The target is a bacterial addiction module antidote protein of the HigA family.

Target sequence: MKMYNPPHPGEVLQELYLQPLGLTVTETADALGVSHQILSAIIEGCYSITPDIAMRLSKAFSTNPTVWLGMEQDYDLWQVKQRLDLSEVRVLRDSESEFMASF

Starting antibody Fv, numbered sequentially along each chain: VH: QVQLQQSGPRLVRPSQTLSLTCAISGDSISSLFVSWSWIRQSPSRGLEWLGRTYFISQWVNDYAVSVKSRITVNPDTSRNQFTLQLNSVTPEDTALYYCARNELFYGAFDIWGQGTLVTVSS VL: QSALTQPASVSGSPGQSITISCTGTSSDMGGKYRVSWYQQHPDKAPKVLLYEVSERASGVSSRFSGSKSGNTASLTISGLQAEDQADYHCSSGRLSSSGVFGGGTKLTVL

Modelled complex:
């Protein structure tokens, strides 16, 4: 299934980890060693999962840091795709490959 | 390719427990961000989601309010399968039962089992 | 009773376009919920057609399209064909919210 409008990793954290485990934001922030404000911002989709935070989440929830970083990457790429105009970006190598195939 | 294969008895007597099994191939029952659901279909109710199990840092179960007091969905990681147990059945539990994989991010049931018609009668 | 309301039946002639609606409330169809659509032929399991409101599953014809406005989602089938005769189900859900289904719509191709 192709990526389309993926959730922010903070929403995944809240709904699939904190809620089922009965964890509050306060006790989770304490366990992660981050401020309540930063964790709340992540959950609300207002702050990115940094590599530092991905490492902390991975220790706390026994996951791979690339799970969290991958979700952030997918989210960020989708958000950029909705607003970025790439028409001014020139193809430097792919046209050369297609041109060579035409010979 | 992911496939779901169902098995279990087709006839259950009232007050007994309905038990069905769904075997998974091409995916792991412990895969992140998917869930494993039971859905039933009857002419009077259409499709009705019953419950699911999924693995995040521990196994999580969610059940529909209508059956919550009677249902259990159990994962079996060693056999890569999950089961439905529905206790105290009545003829109203007669339905075509499906297992299905749900992609949690997208909320879609993208892989379905073949279906098992279960009749509850004396 | 189904949580989501669909018409019980719709019909159309080959080549026409038809639309099937799926209506809920803000608590099960509101802005953040994701809608999927399923096609079910007689004696077969449902098969996903659309997810994320409008995204076609692999191998699904571009004749199937979807939209959502407020608490109503719509499945549109253009260029209706005989093989489109089937039951159609909508579902809404996301993350911790498990899927709820509409009552289903029987499509008859005349």
């Amino acid at each position: 299934m192709k990526m389309y409008n993926p959730p922010h990793p903070g929403e995944v954290l809240q709904e699939l980890y904190l809620q089922p485990l009965g964890l509050t934001v306060t006790e989770t922030a304490d366990a992660l060693g981050v401020s309540h404000q930063i964790l709340s911002a992540i959950i609300e989709g207002c702050y990115s999962i940094t590599p530092d935070i991905a490492m902390r989440l991975s220790k706390a929830f026994s996951t791979n840091p690339t799970v969290w970083l991958g979700m952030e990457q997918d989210y960020d790429l989708w958000q950029v795709k909705q607003r970025l105009d790439l028409s001014e970006v020139r193809v430097l190598r792919d046209s050369e490959s297609e041109f060579m195939a035409s010979f | 390719q992911v496939q779901l294969q169902q098995s279990g008895p087709r006839l259950v007597r009232p007050s007994q427990t309905l038990s069905l099994t769904c075997a998974i191939s091409g995916d792991s029952i412990s895969s992140l961000f998917v869930s494993w659901s039971w859905i039933r279909q009857s002419p009077s109710r259409g499709l009705e989601w019953l419950g699911r199990t999924y693995f995040i840092s521990q196994w999580v179960n969610d059940y529909a309010v209508s059956v919550k007091s009677r249902i259990t969905v159990n994962p079996d990681t060693s056999r890569n399968q999950f089961t439905l147990q529905l206790n105290s059945v009545t003829p109203e539990d007669t339905a075509l039962y499906y297992c299905a994989r749900n992609e949690l991010f997208y909320g879609a049931f993208d892989i379905w089992g073949q279906g098992t018609l279960v009749t509850v009668s004396s | 009773q189904s949580a989501l309301t669909q018409p019980a039946s719709v019909s159309g002639s080959p080549g026409q376009s038809i639309t099937i609606s799926c209506t809920g409330t803000s608590s099960d169809m509101g802005g953040k919920y994701r809608v999927s659509w399923y096609q079910q032929h007689p004696d077969k399991a449902p098969k996903v057609l659309l997810y994320e409101v409008s995204e076609r599953a692999s191998g699904v014809s571009s004749r199937f399209s979807g939209s959502k406005s407020g608490n109503t989602a719509s499945l549109t089938i253009s260029g209706l064909q005989a093989e489109d005769q089937a039951d159609y189900h909508c579902s809404s859900g996301r993350l911790s919210s498990s899927g709820v289904f509409g009552g289903g719509t029987k499509l008859t191709v005349l």

All structures and outcomes here are computed, and none has been confirmed by experiment.

## Trial 1

My read on heavy-chain Ile56 to Leu with light-chain Arg34 to Tyr and Ser96 to Thr: a large predicted loss of affinity. Light-chain Thr96 loses serine's backbone hydrogen bond to target Glu15, and heavy-chain Phe105 leaves target Met71. Light-chain Tyr34 gains a hydrogen bond to the target's Asn5 backbone, apparently too little to compensate.

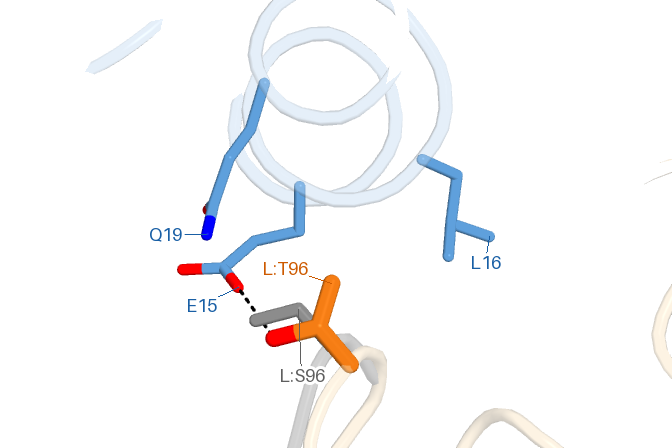
Light-chain Ser96 (gray) to Thr (orange), with target Glu15, Leu16 and Gln19 (blue). The close-ups each come from a single predicted structure, whose polar contacts are dashed; the text follows the consensus of the predictions, so the two can differ.

## Trial 2

For heavy-chain Phe105 to Leu, the predicted outcome is essentially unchanged affinity. The smaller side chain keeps target Pro7 but gives up Val12 and Met71. Possibly in compensation, light-chain Leu95 reaches target Val12 and light-chain Arg94 pairs with target Glu15. The parent sequence keeps phenylalanine.

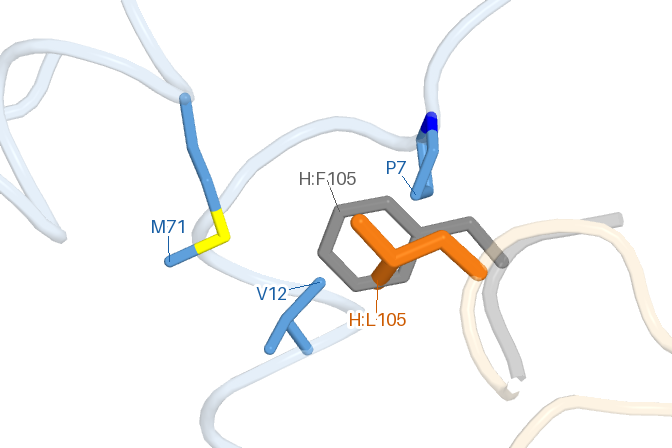
Heavy-chain Phe105 to Leu, with target Pro7, Val12 and Met71.

## Trial 3

With heavy-chain Leu32 to Gly and Leu104 to Tyr, plus light-chain Leu95 to Ile and Gly99 to Ala, predicted binding worsens sharply. The original leucines cover target Val67, Leu16 and the nearby glutamates. The variant cannot be placed reliably, so I can't trace the cause.

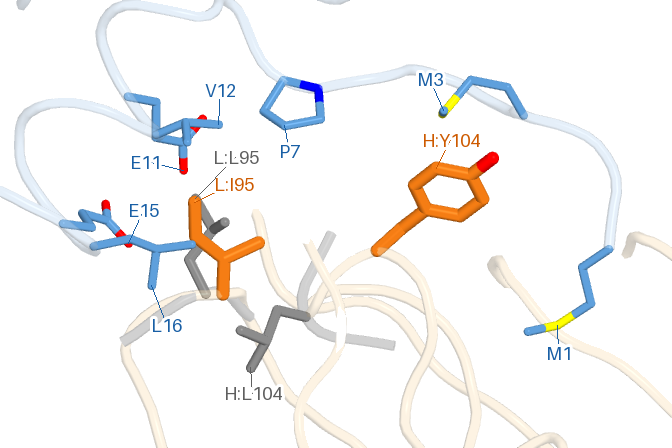
Light-chain Leu95 to Ile and heavy-chain Leu104 to Tyr, with target Glu11, Glu15 and Leu16.

## Trial 4

Changing heavy-chain Phe33 to His and Phe105 to Tyr, with light-chain Arg94 to Lys and Ser96 to Tyr, greatly weakens modelled binding. No dependable complex emerges. The phenylalanines had covered a greasy target patch around Val12 and Met71, which may suit more polar rings poorly.

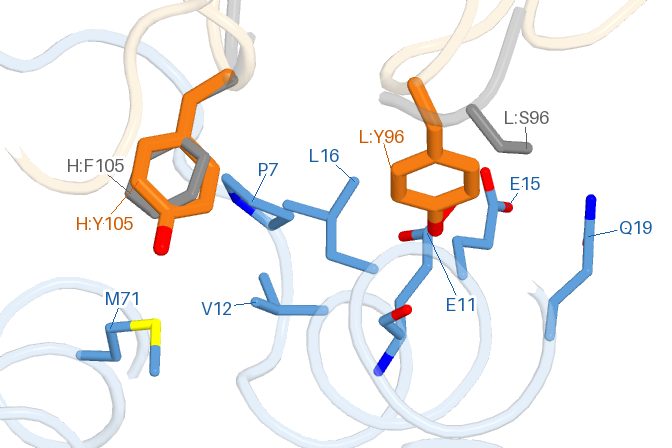
Heavy-chain Phe105 to Tyr and light-chain Ser96 to Tyr, overlaid on the parent's pose, with target Val12, Glu15 and Met71.

## Trial 5

Here's my read on light-chain Ser96 to Asp: a predicted loss of affinity. Serine hydrogen-bonds to target Glu15 through both backbone and side chain. Aspartate forfeits those bonds and sets a negative charge beside the glutamate, so repulsion probably contributes. Light-chain Arg94 also switches from target Glu11 to Glu15.

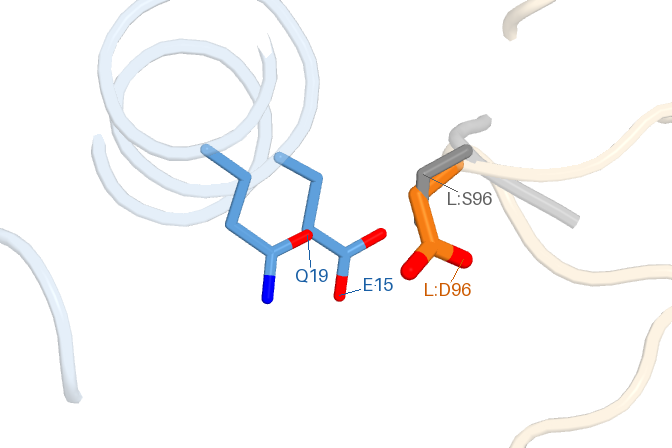
Light-chain Ser96 to Asp, with target Glu15 and Gln19.

## Trial 6

For heavy-chain Tyr106 to Ala with light-chain Arg34 to Leu, Arg94 to Leu and Leu95 to Phe, the prediction is much lower affinity. Leucine cannot reproduce light-chain Arg94's salt bridge to target Glu11, but with the variant's placement uncertain, that is only one suspect.

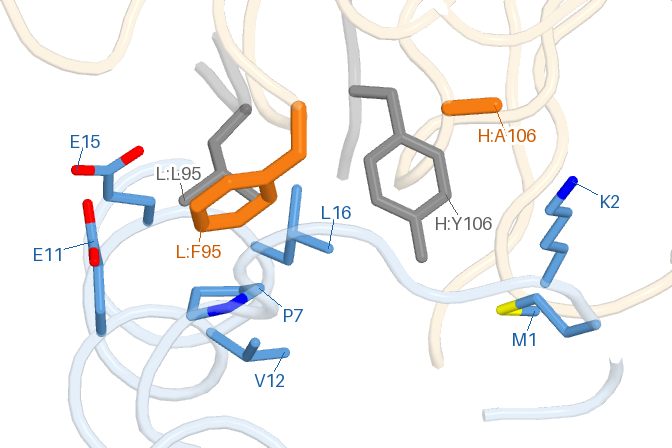
Light-chain Leu95 to Phe and heavy-chain Tyr106 to Ala, with target Met1, Glu11 and Leu16.

## Trial 7

With heavy-chain Phe33 to Met, Ile56 to Phe and Val60 to Thr, plus light-chain Leu95 to Ile, computed binding worsens greatly. Heavy-chain Phe56 takes over the target patch of Val12, Val67 and Met71, while heavy-chain Met33 sits at target Met3. Contacts with target Pro20 and Leu21 are lost, suggesting the heavy chain has shifted unfavorably.

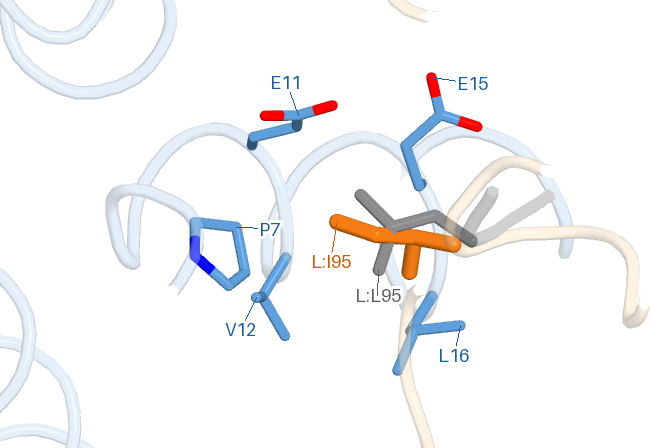
Light-chain Leu95 to Ile, with target Pro7, Val12 and Leu16.

## Trial 8

Heavy-chain Leu104 to Gln improves predicted binding and enters the parent sequence. Glutamine still lies against target Leu16, so this site seems to accept a polar tip. Heavy-chain Ile56 gains target Leu21, and light-chain Arg94 forms a salt bridge with target Glu15. The benefit may be indirect, although that bridge also appeared in trials 2 and 5 without a gain.

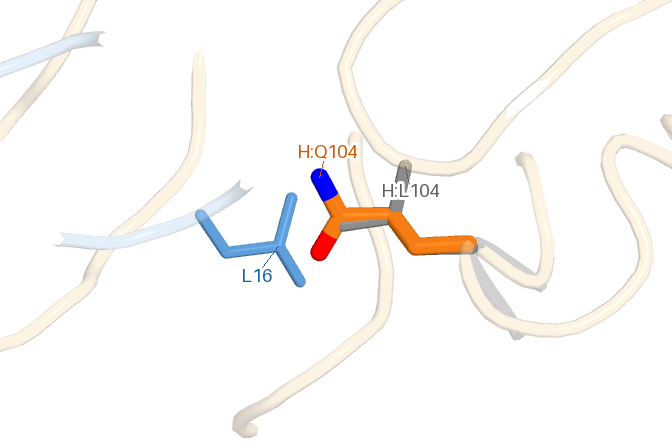
Heavy-chain Leu104 to Gln, with target Leu16.

## Trial 9

My read on heavy-chain Ile56 to Leu and Phe105 to Glu with light-chain Arg34 to Val: a steep drop in predicted affinity. There is no trustworthy structure, but a carboxylate would probably be costly to bury where phenylalanine meets target Pro7, Val12 and Met71.

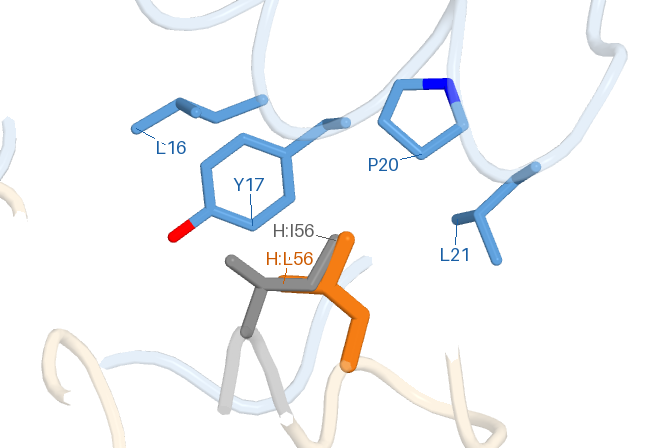
Heavy-chain Ile56 to Leu, with target Tyr17, Pro20 and Leu21.

## Trial 10

For heavy-chain Leu32 to Met, Gln58 to Lys and Asp110 to Tyr, plus light-chain Arg94 to Asn, the predicted outcome is a large affinity loss. The heavy-chain replacements keep their partners. Likelier culprits are light-chain Arg94's vanished salt bridge to target Glu15 and heavy-chain Ser57's lost hydrogen bond to the target's Phe61 backbone.

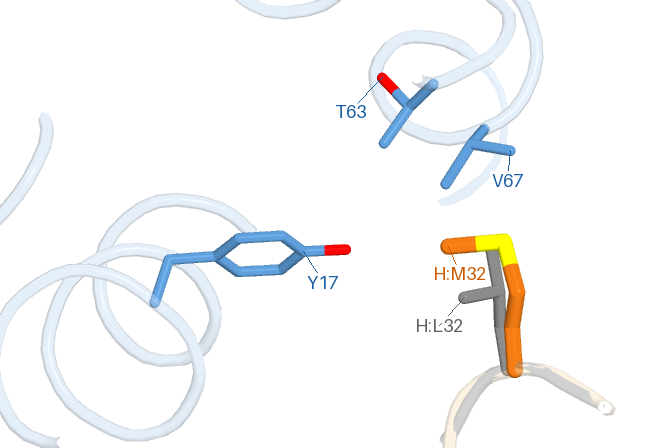
Heavy-chain Leu32 to Met, with target Tyr17, Thr63 and Val67.

## Trial 11

With heavy-chain Tyr54 to Leu, Ile56 to Val and Gln58 to Leu, plus light-chain Arg34 to Glu, modelled binding is far worse. The shorter heavy-chain Val56 misses target Pro20, and light-chain Arg94 parts from target Glu15. Trading a positive charge for a negative one near this acidic helix may also hurt.

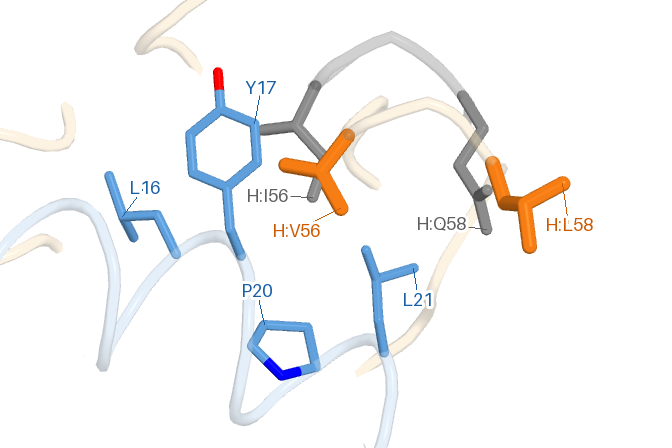
Heavy-chain Ile56 to Val and Gln58 to Leu, with target Tyr17, Pro20 and Leu21.

## Trial 12

Light-chain Leu95 to Ile weakens predicted binding. Isoleucine retains target Pro7, Glu11, Glu15 and Leu16 but loses Val12, and heavy-chain Tyr106 comes off target Met1. Since leucine and isoleucine are isomers, I suspect shape: branching next to the backbone seems to fit less well.

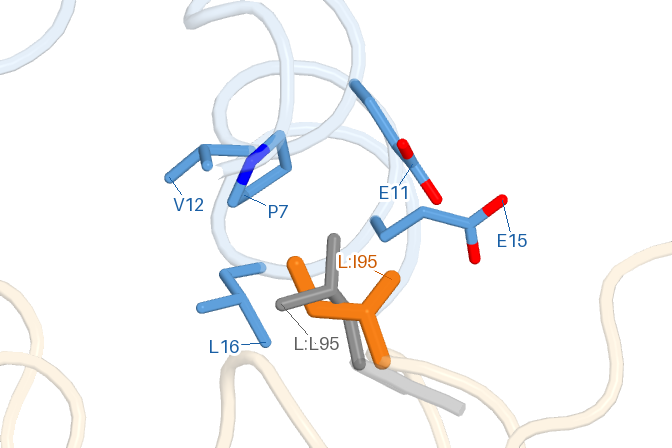
Light-chain Leu95 to Ile, with target Pro7, Val12 and Leu16.

## Trial 13

My read on heavy-chain Ala108 to Tyr with light-chain Glu55 to Gln and Leu95 to Met: a predicted gain in affinity, so all carry forward. Light-chain Met95 keeps leucine's partners, including target Val12, and light-chain Gln55 stays against target Tyr4. Light-chain Lys32 picks up target Glu11, while the heavy chain releases target Met1. Methionine's flexibility may help, but its contribution isn't isolated.

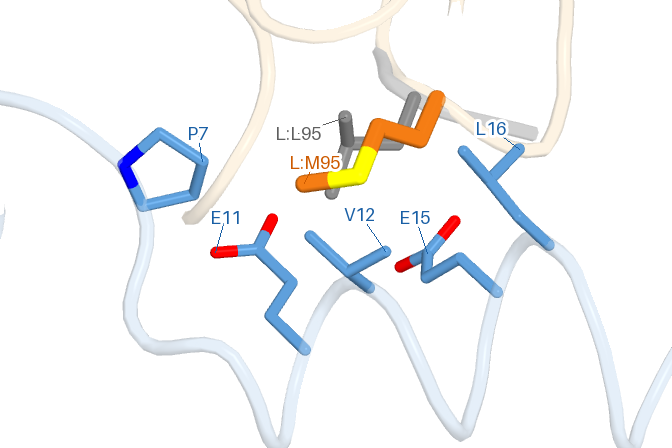
Light-chain Leu95 to Met, with target Pro7, Val12 and Leu16.

## Trial 14

For heavy-chain Ile29 to Val, Val34 to Ile, Ser35 to Gly and Gly107 to Val, the prediction is higher affinity, and this becomes the parent sequence. None consistently touches the target before or after, so they may act by repositioning the loops. Heavy-chain Tyr54 now meets target Leu16, heavy-chain Tyr106 reaches target Pro6, and light-chain Ser96 hydrogen-bonds to target Gln19.

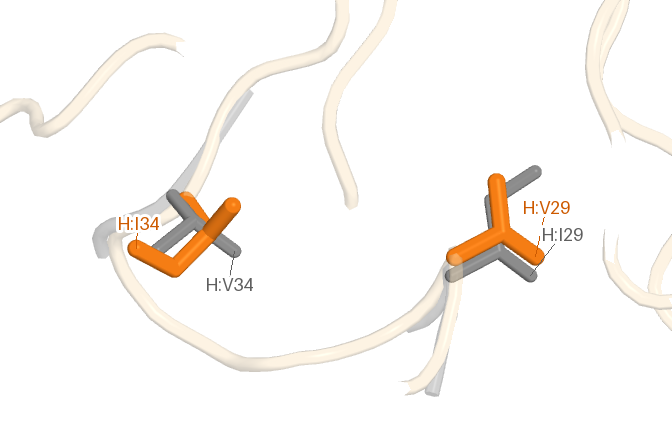
Heavy-chain Ile29 to Val and Val34 to Ile, with no target residue near enough to draw.

## Trial 15

With heavy-chain Phe55 to Tyr and Ile56 to Thr, plus light-chain Met95 to Ala, computed binding worsens. Light-chain Ala95 gains a backbone hydrogen bond to target Glu15 but cannot reach target Pro7, Glu11 or Val12. Heavy-chain Thr56 loses target Leu21. Reduced nonpolar burial is a reasonable explanation.

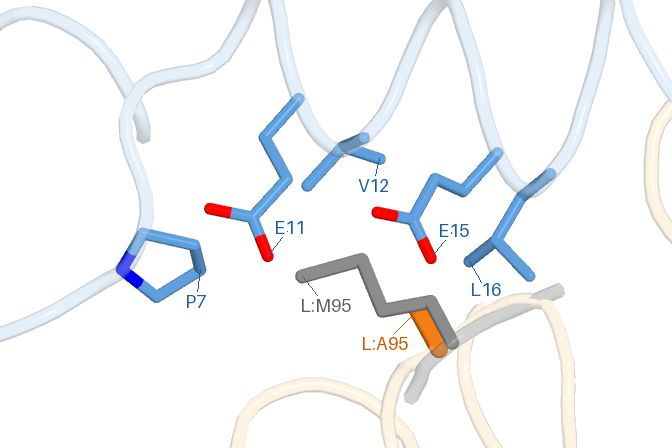
Light-chain Met95 to Ala, with target Pro7, Val12 and Glu15.

## Trial 16

Changing heavy-chain Tyr54 to Ile and Gln58 to Pro, with light-chain Gln55 to Asn and Met95 to Ile, greatly weakens predicted binding. Heavy-chain Ile54 and Pro58 lose target Leu16 and Leu21 respectively, and light-chain Ile95 loses target Pro7. Proline may distort its loop, since heavy-chain Ser57 no longer bonds to target Phe61.

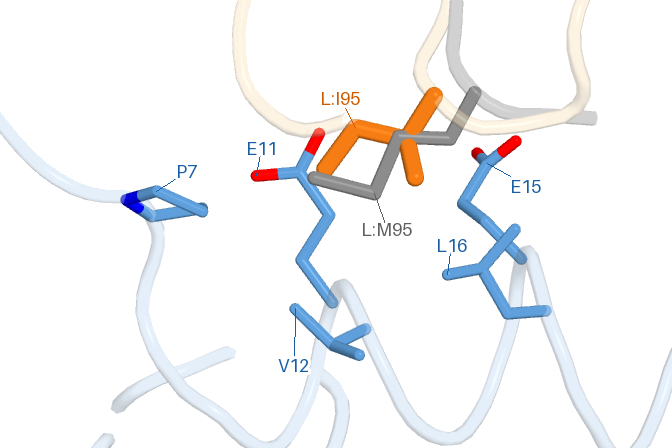
Light-chain Met95 to Ile, with target Pro7, Val12 and Leu16.

## Trial 17

My read on heavy-chain Phe33 to Tyr and Tyr106 to Ala with light-chain Met95 to Trp and Ser96 to Asn: much lower predicted affinity. The variant's placement is unreliable. Alanine removes a ring that lay along target Met3, Tyr4 and Pro6, and tryptophan may overfill methionine's site.

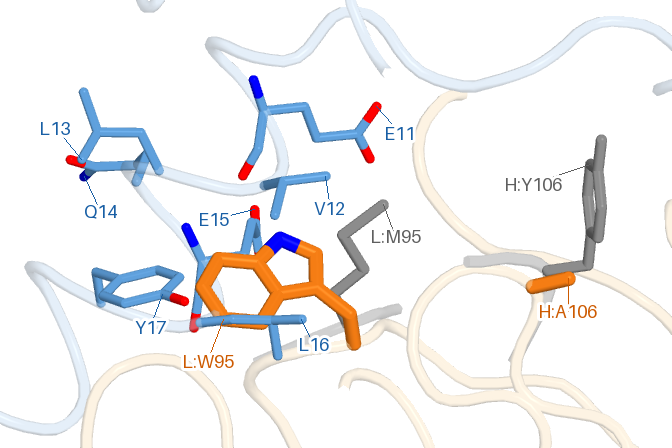
Light-chain Met95 to Trp and heavy-chain Tyr106 to Ala, overlaid on the parent's pose, with target Glu11 through Tyr17.

## Trial 18

For heavy-chain Tyr54 to Ile with light-chain Gln55 to Glu and Met95 to Ile, the predicted outcome is a large affinity loss. Light-chain Glu55 keeps target Tyr4, but heavy-chain Ile54 loses target Leu16, and both light-chain Ile95 and heavy-chain Phe33 lose target Val12. Light-chain Ser96 also releases target Gln19, suggesting a looser fit along the helix.

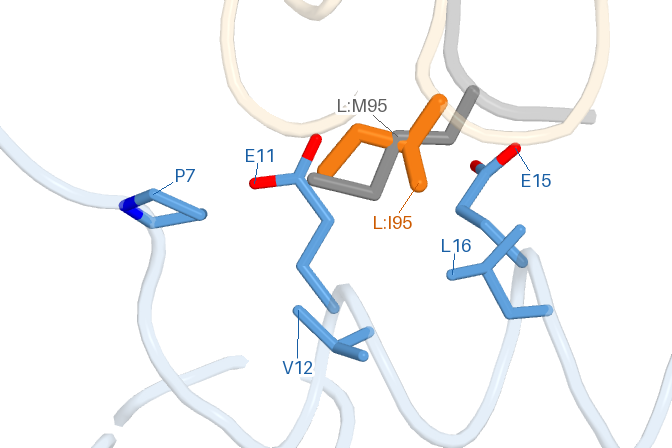
Light-chain Met95 to Ile, with target Val12, Glu15 and Leu16.

## What this target wants

The best design comes from trial 14 and is predicted to bind far better than the start, with a confidently modelled interface. It carries heavy-chain Val29, Ile34, Gly35, Gln104, Val107 and Tyr108, with light-chain Gln55 and Met95.

Final sequence: VH: QVQLQQSGPRLVRPSQTLSLTCAISGDSVSSLFIGWSWIRQSPSRGLEWLGRTYFISQWVNDYAVSVKSRITVNPDTSRNQFTLQLNSVTPEDTALYYCARNEQFYVYFDIWGQGTLVTVSS VL: QSALTQPASVSGSPGQSITISCTGTSSDMGGKYRVSWYQQHPDKAPKVLLYEVSQRASGVSSRFSGSKSGNTASLTISGLQAEDQADYHCSSGRMSSSGVFGGGTKLTVL

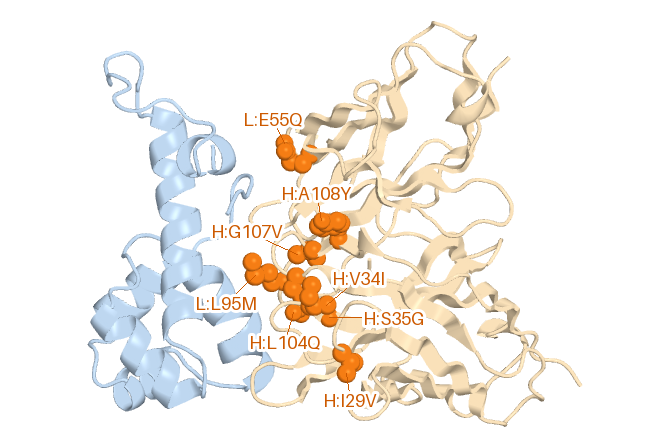
The final complex, with the target pale blue, the binder pale orange and side chains that differ from the start as orange spheres.

The predictions favor nonpolar cover over target Pro7, Val12, Leu16, Tyr17, Leu21, Val67 and Met71. Heavy-chain Leu32, Phe33, Tyr54, Ile56 and Phe105 supply much of it, with leucine tolerated at 105. At heavy-chain 104, glutamine is preferred to leucine. Light-chain 95 appears to suit methionine or leucine, and heavy-chain Tyr106 lays a ring along the target's N-terminal loop.

Opposite target Glu11 and Glu15, the favored design offers positive charges at light-chain Arg34 and Arg94 and a small hydrogen-bond donor at light-chain Ser96. Loop residues outside the contact surface are worth varying too.

The clearest things to avoid are aspartate at light-chain 96 and isoleucine at light-chain 95. More tentatively, because those replacements came in groups, the predictions disfavor putting charge into the nonpolar patch, removing those light-chain arginines, or losing the rings at heavy-chain 33, 54 and 106.